Q: A phenylalanine sits on a helix of shikimate kinase from Pseudomonadota, and a 63-residue minibinder gathers several side chains around it.

The target sequence: MHQNIFLVGLMGAGKTTVGRALAKRLGMRFVDSDQEIEARTGASIPLIFEIEGEASFRRREAEVIRDLTAEEGIVLATGGGAILSPDSRNYLKTRGIVIYLRASINSILHRTGNDRNRPLLQTEDPRKKLEELAKQREPLYSEVASIIIDTGRPNVHSVLQVILSQLEANRGKGAAGKHKPHPPKKNISQETA

The starting binder: SLTEEEKEERRILRHDMSRTLVKFFKKEGESEESKKEIKMLRKAAEDEDGYDELSDLFKMLFL

A model of the two together, with the target as the first chain:
């Protein structure tokens, strides 16, 4: 019987890549909540935003998170805004182990835009908006996280090894359902390559 | 390489994402920086090479 594992963090932090690799290593099913939203609606997410707006997308996202977190033995990659819903935060916290892949905006932009021909991302306005967004979401990611992985530049292998080590340590603390876990949810990326 | 169907799907998506992004930056005010970004968003929607950049920005801001 496998505990669920949920990945949270900003887009570009490596949730899908790390989640897929982790699921393979643990023999668990990998699921992506954004893909599930598209499968259920038959529409792309940009189309959902265009026709129904962001509020409708967030309701659909919350429903998908509720349903997926009720499964067993999955590794779930969530959208960056999934934690905006209080119900979703509660389901994530209580139905599995939450791993926050934490990366700076600069690291994310470097990883996704390794090409200086990204003029939409070169102006100050979108970067400021992304930094404000990250600042607003940081407390919510930290609230739900069982494990925090600082990923300056995602290296799937090293991130995976740190995650596996933390999962083993977390299991050693017992799963008594206690509300206040003991502390080590910080800074694991320091000496891993 | 992309099929013709995949190229058409991407074209539709570029325009969908661009319209939502333009609305977002218009809501933030009409600074010169916002006006410049809106012009670039509209241009990117017309360019096949704009898909990845529009997609990344859309996902970062909204997803």
């Amino acid at each position: 019987m496998h505990q669920n594992i949920f990945l949270v963090g900003l887009m570009g932090a490596g949730k899908t890549t790390v989640g897929r690799a982790l699921a393979k290593r643990l023999g668990m099913r990998f699921v992506d909540s954004d893909q599930e939203i598209e499968a259920r609606t038959g529409a792309s997410i940009p189309l959902i935003f265009e026709i129904e707006g962001e509020a409708s997308f967030r309701r659909r996202e919350a429903e998908v998170i509720r349903d997926l977190t009720a499964e067993e033995g999955i590794v779930l990659a969530t959208g960056g805004g999934a934690i905006l819903s209080p119900d979703s935060r509660n389901y994530l916290k209580t139905r599995g182990i939450v791993i926050y892949l934490r990366a700076s905006i600069n690291s994310i932009l470097h990883r996704t835009g390794n090409d200086r021909n990204r003029p939409l991302l070169q102006t100050e306005d979108p970067r400021k908006k992304l930094e404000e967004l990250a600042k607003q979401r940081e407390p919510l990611y930290s609230e739900v996280a069982s494990i925090i992985i600082d990923t300056g530049r995602p290296n799937v292998h090293s991130v995976l090894q740190v995650i596996l080590s933390q999962l083993e340590a977390n299991r050693g603390k017992g799963a008594a359902g206690k509300h206040k876990p003991h502390p080590p949810k910080k800074n694991i990326s320091q000496e891993t390559a | 390489s992309l099929t013709e169907e995949e190229k058409e799907e991407r074209r539709i998506l570029r325009h969908d994402m661009s319209r939502t992004l333009v609305k977002f930056f218009k809501k933030e005010g009409e600074s010169e920086e916002s006006k410049k970004e809106i012009k670039m968003l509209r241009k990117a929607a017309e360019d096949e090479d704009g898909y990845d950049e529009l997609s990344d920005l859309f996902k970062m801001l909204f997803l």

How do they meet?

A: All structures and outcomes here come from computation, not measurement. Binder helices 1 and 3 meet that phenylalanine, target F49, and nearby P46. All three binder helices reach the target stretch from R118 to L130. Each design is compared with the parent, the best one so far.

Q: Consider L61->Y + F62->H in helix 3, where L61 touches target L130 and F62 lies against target F49. Does it raise, lower or preserve binding?

A: It lowers predicted binding. Y61 adds target K129 and a hydrogen bond to the target P126 backbone, while H62 keeps the old contacts, but binder T20 leaves target F49. More polar side chains may suit these greasy surfaces poorly, though neither substitution is isolated.

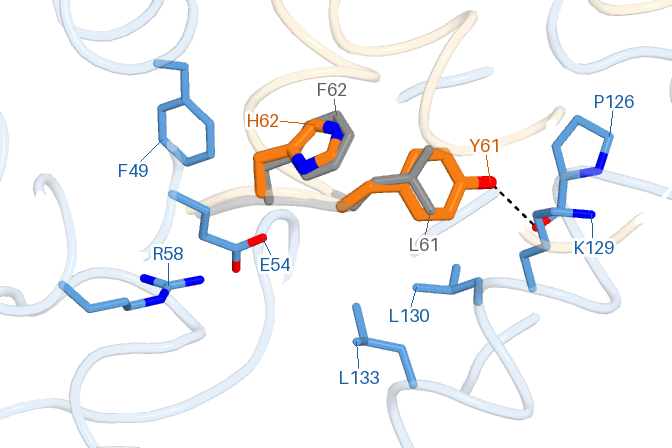
L61->Y + F62->H near target F49, R58, P126 and L130, with old side chains gray, new ones orange and target residues blue. Here and below, any dashes link polar atoms that lie close in one sampled model; the description keeps to bonds found in a majority of the models.

Q: In helix 1, F25 rests on target D125, P126 and K129, and E28 forms a salt bridge with that lysine. Does F25->L + E28->Q hold on as well as the parent?

A: No, it is predicted to hold on far less well. Neither new residue keeps a steady contact, and binder S34 loses its hydrogen bond to target D125. Removing both ring and charge probably loosens this whole edge.

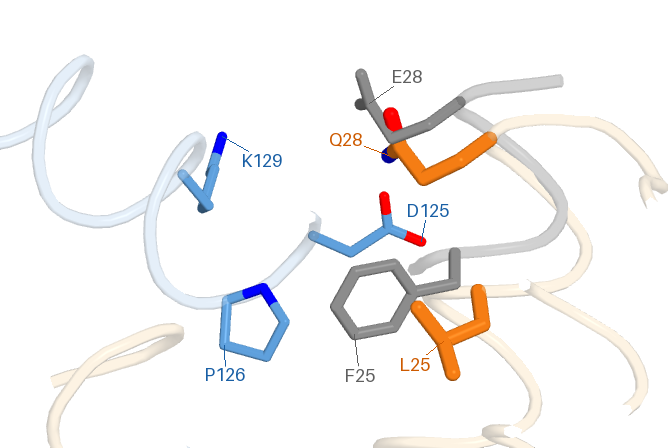
F25->L + E28->Q beside target D125, P126 and K129.

Q: Binder S31 is a loop residue with no lasting target contact, while S34 in helix 2 hydrogen-bonds to target D125. Verdict on S31->G + S34->T?

A: Neutral, as modelled. T34 keeps that bond and adds another through its backbone. Threonine's hydroxyl presumably does the same job as serine's.

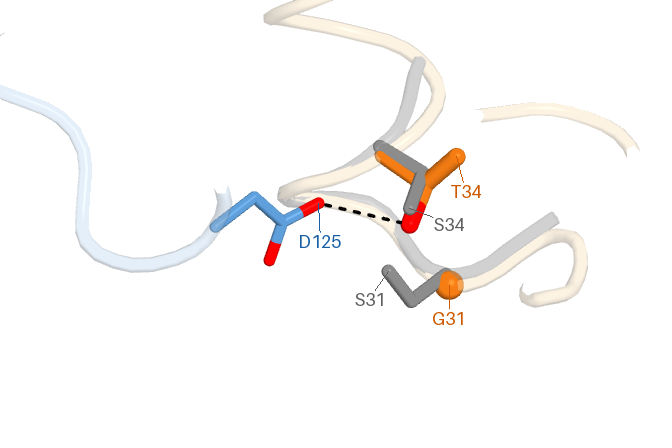
S31->G + S34->T with target D125.

Q: F25->M alone replaces the ring lying on target D125, P126 and K129. Is this a stronger binder than the parent, or a weaker one?

A: A weaker one, by prediction. M25 finds no stable partner, and the salt bridge from binder E28 to target K129 disappears. A flat ring seems to fit against the proline and lysine better than a flexible hydrophobic chain does.

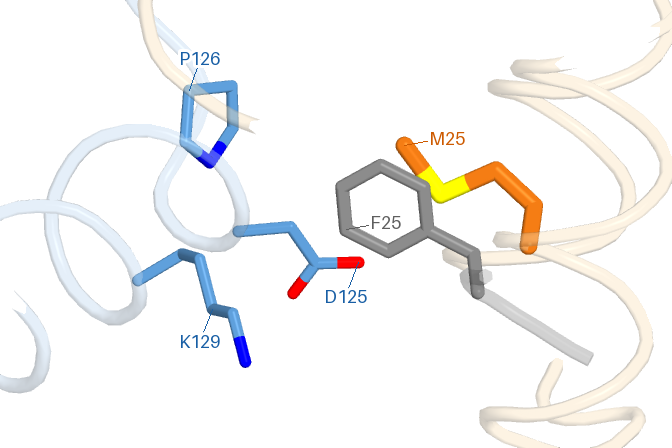
F25->M beside target D125, P126 and K129.

Q: E37 in helix 2 hydrogen-bonds to target T123 and touches P126. What is the effect of E37->Q?

A: Neutral, computationally. Q37 keeps both interactions and adds a hydrogen bond to the target L120 backbone. The negative charge appears dispensable when a similarly shaped amide replaces it.

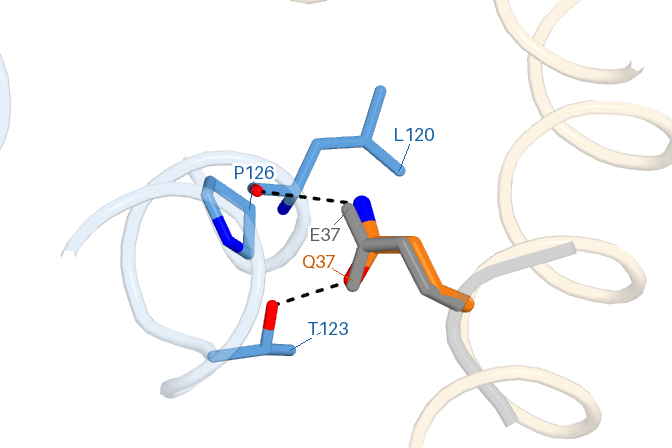
E37->Q among target L120, T123 and P126.

Q: Binder E28 pairs with target K129, and D56 in helix 3 with target R118. Summarise the consequence of E28->L + D56->E.

A: Greatly reduced binding is predicted. E56 keeps its salt bridge, but L28 leaves the lysine for target D125, and packing on target I45, F49 and E50 thins. Leucine beside an acid may be a poor trade, or the longer E56 may shift the binder.

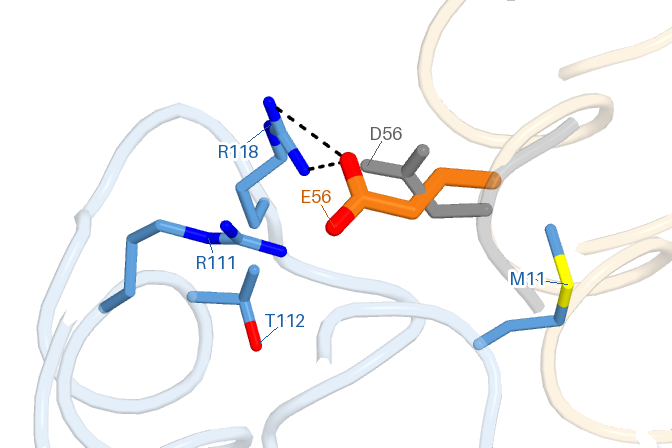
D56->E near target M11, T112 and R118.

Q: Consider L13->I + D52->E. L13 in helix 1 touches target P46, and D52 in helix 3 only grazes target R118. Does binding rise, fall or hold?

A: It holds in the prediction. I13 adds target S44, and E52 remains marginal. Both substitutions conserve their chemistry, which may be why little changes.

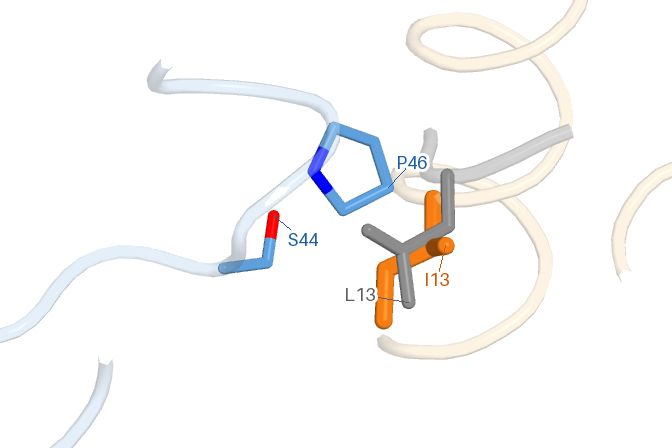
L13->I beside target S44 and P46.

Q: In helix 2, E37 bonds to target T123 and L41 leans on target L120. Does E37->R + L41->M grip as well as before?

A: No, its predicted grip is weaker. M41 retains its partner, but R37 gives up the threonine for a salt bridge with target D125, which loses its hydrogen bond from binder S34. The new charge pair may disrupt a better polar arrangement, though methionine could also contribute.

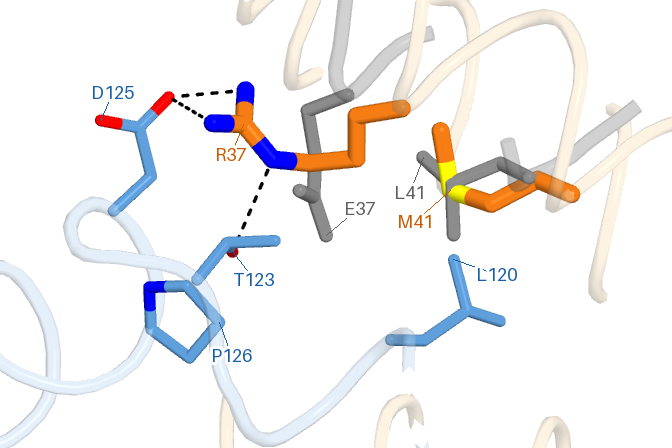
E37->R + L41->M near target L120, T123 and D125.

Q: Binder L41 touches target L120, while E53 in helix 3 lies along target R118, P119 and L120, bonding to the leucine's backbone. Verdict on L41->F + E53->Q?

A: Strongly detrimental, as computed. Both keep their packing partners, but Q53 loses the hydrogen bond. The ring's bulk or the missing negative charge near target R118 could be responsible.

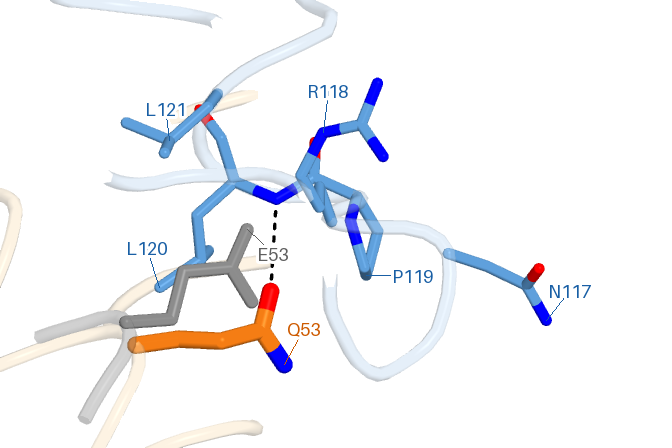
E53->Q beside target R118, P119 and L120.

Q: E53->D + F62->L changes that same glutamate, plus the binder ring against target F49. Stronger than the parent, or weaker?

A: Stronger in the prediction, so this becomes the parent. D53 still touches target R118 and L120 but loses P119 and the hydrogen bond. L62 keeps the ring's contacts, and binder L57 gains target L120. These contacts don't clearly explain the gain, but they suggest the lost bond alone does not account for the preceding design's result.

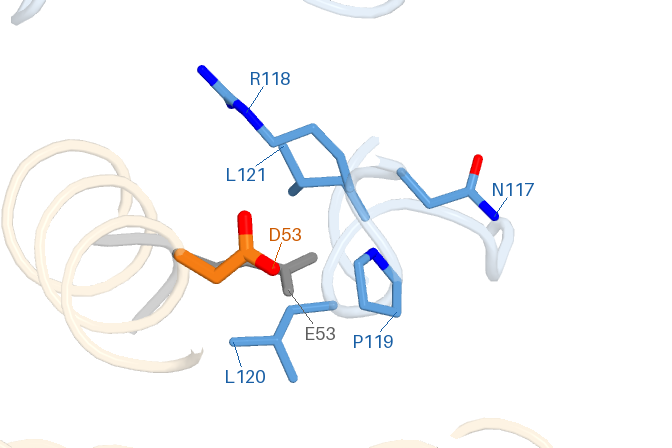
E53->D beside target R118, P119 and L120.

Q: Binder L13 rests on target P46, and binder L41 on target L120. What is the effect of L13->I + L41->R?

A: Negative, and severely so by prediction. No reliable bound arrangement emerges, so there are no contacts to read. Since L13->I is tolerated in an earlier pair, suspicion falls on placing a charged arginine against the target's leucine.

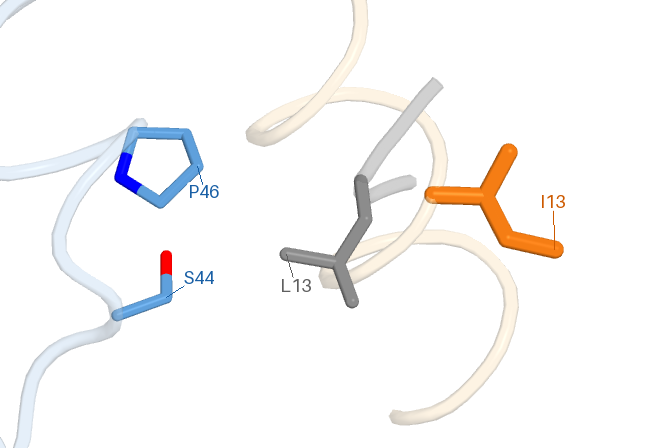
L13->I near target S44 and P46, with the variant laid onto the parent's pose.

Q: R19 in helix 1 makes a salt bridge with target E50. Sum up what R19->L does.

A: Predicted binding is unaltered. L19 still touches the glutamate, while new salt bridges join binder K23 to target E50 and binder E33 to target K128. These may compensate for the lost pair.

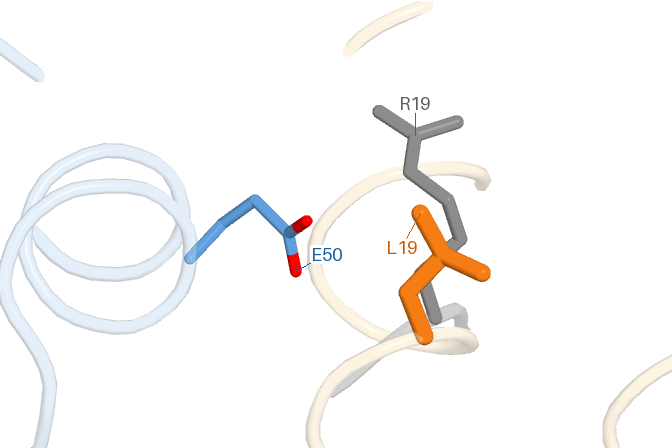
R19->L beside target E50.

Q: Consider T20->V, at a helix 1 position touching target F49. Does it raise, lower or preserve binding?

A: It raises predicted binding and is carried forward. V20 touches target F49 and E50, and binder K23 bridges to that glutamate. The same bridge appears in the neutral R19->L design, so the likelier cause is exchanging a hydroxyl for a methyl beside the aromatic ring.

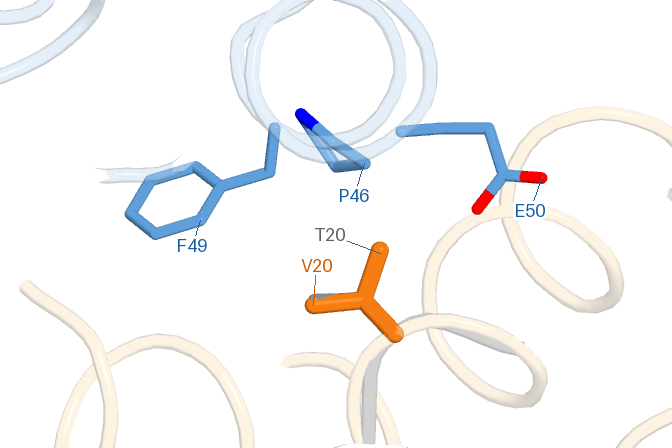
T20->V near target P46, F49 and E50.

Q: L13 and D16 in helix 1 both touch target P46. Does L13->M + D16->I hold on as well as the parent?

A: Yes, and even better as modelled, making it the new parent. M13 adds target S44, and I16 adds target L47 and E50, although the bridge from binder K23 goes. Broader hydrophobic cover, or removing an acid near target E50, plausibly helps, but neither substitution can claim sole credit.

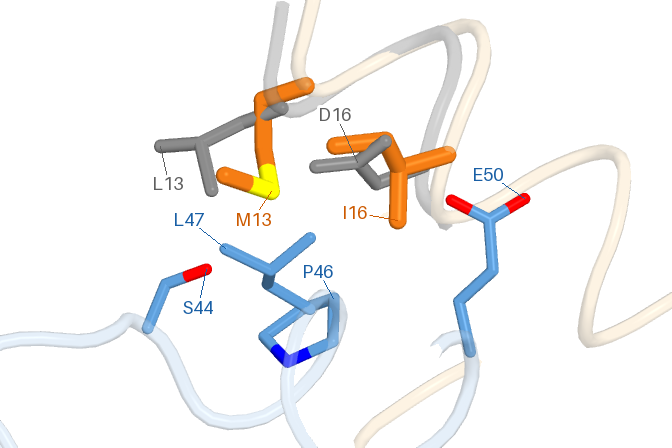
L13->M + D16->I against target S44, P46, L47 and E50.

Q: In helix 3, L57 contacts target L120 and L121, and K59 lies on target M11. Verdict on L57->I + K59->M?

A: Neutral by prediction, so the parent stays. I57 adds target P126, but M59 hardly reaches target M11, and binder F58 loses target I45. Gains and losses may cancel.

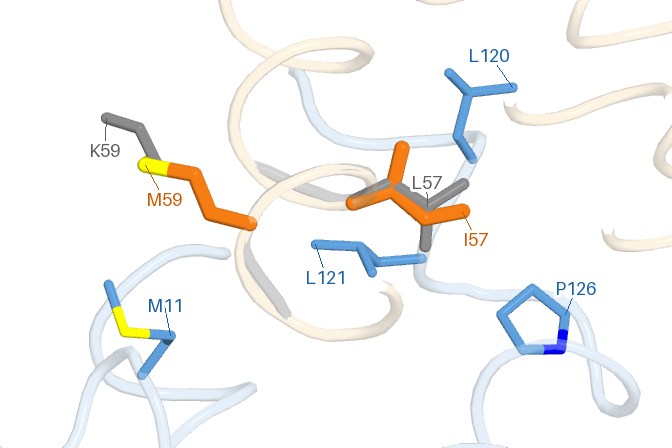
L57->I + K59->M near target M11, L120, L121 and P126.

Q: Which design is best overall?

A: The one carrying L13->M + D16->I + T20->V + E53->D + F62->L. It is predicted to bind far better than the start, with a confidently modelled interface.

Its sequence: SLTEEEKEERRIMRHIMSRVLVKFFKKEGESEESKKEIKMLRKAAEDEDGYDDLSDLFKMLLL

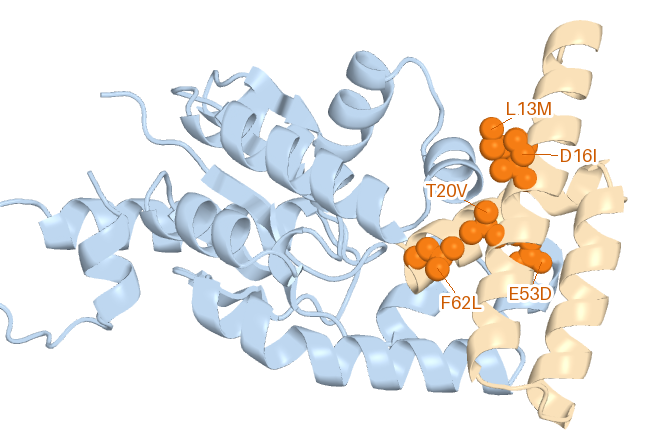
The whole final complex, target pale blue and binder pale orange, with side chains that differ from the start as orange spheres.

Q: What does this target want from a binder?

A: The predictions favor hydrophobic cover around target P46 and F49: valine at binder position 20, and methionine and isoleucine together at 13 and 16. They favor phenylalanine at binder 25, against target P126 and K129, and the pairing of aspartate at binder 53, beside target R118, with leucine at binder 62. Binder F58, M60 and L63 supply further packing, though their importance is untested.

Polar positions allow some freedom: serine or threonine at binder 34 for target D125, and glutamate or glutamine at binder 37 for target T123.

The predictions discourage replacing binder F25 with an aliphatic chain, or making binder 61 and 62 more polar together. They also favor keeping binder E28 and L41, although those are only changed in pairs. An extra hydrogen bond or salt bridge does not by itself promise better predicted binding.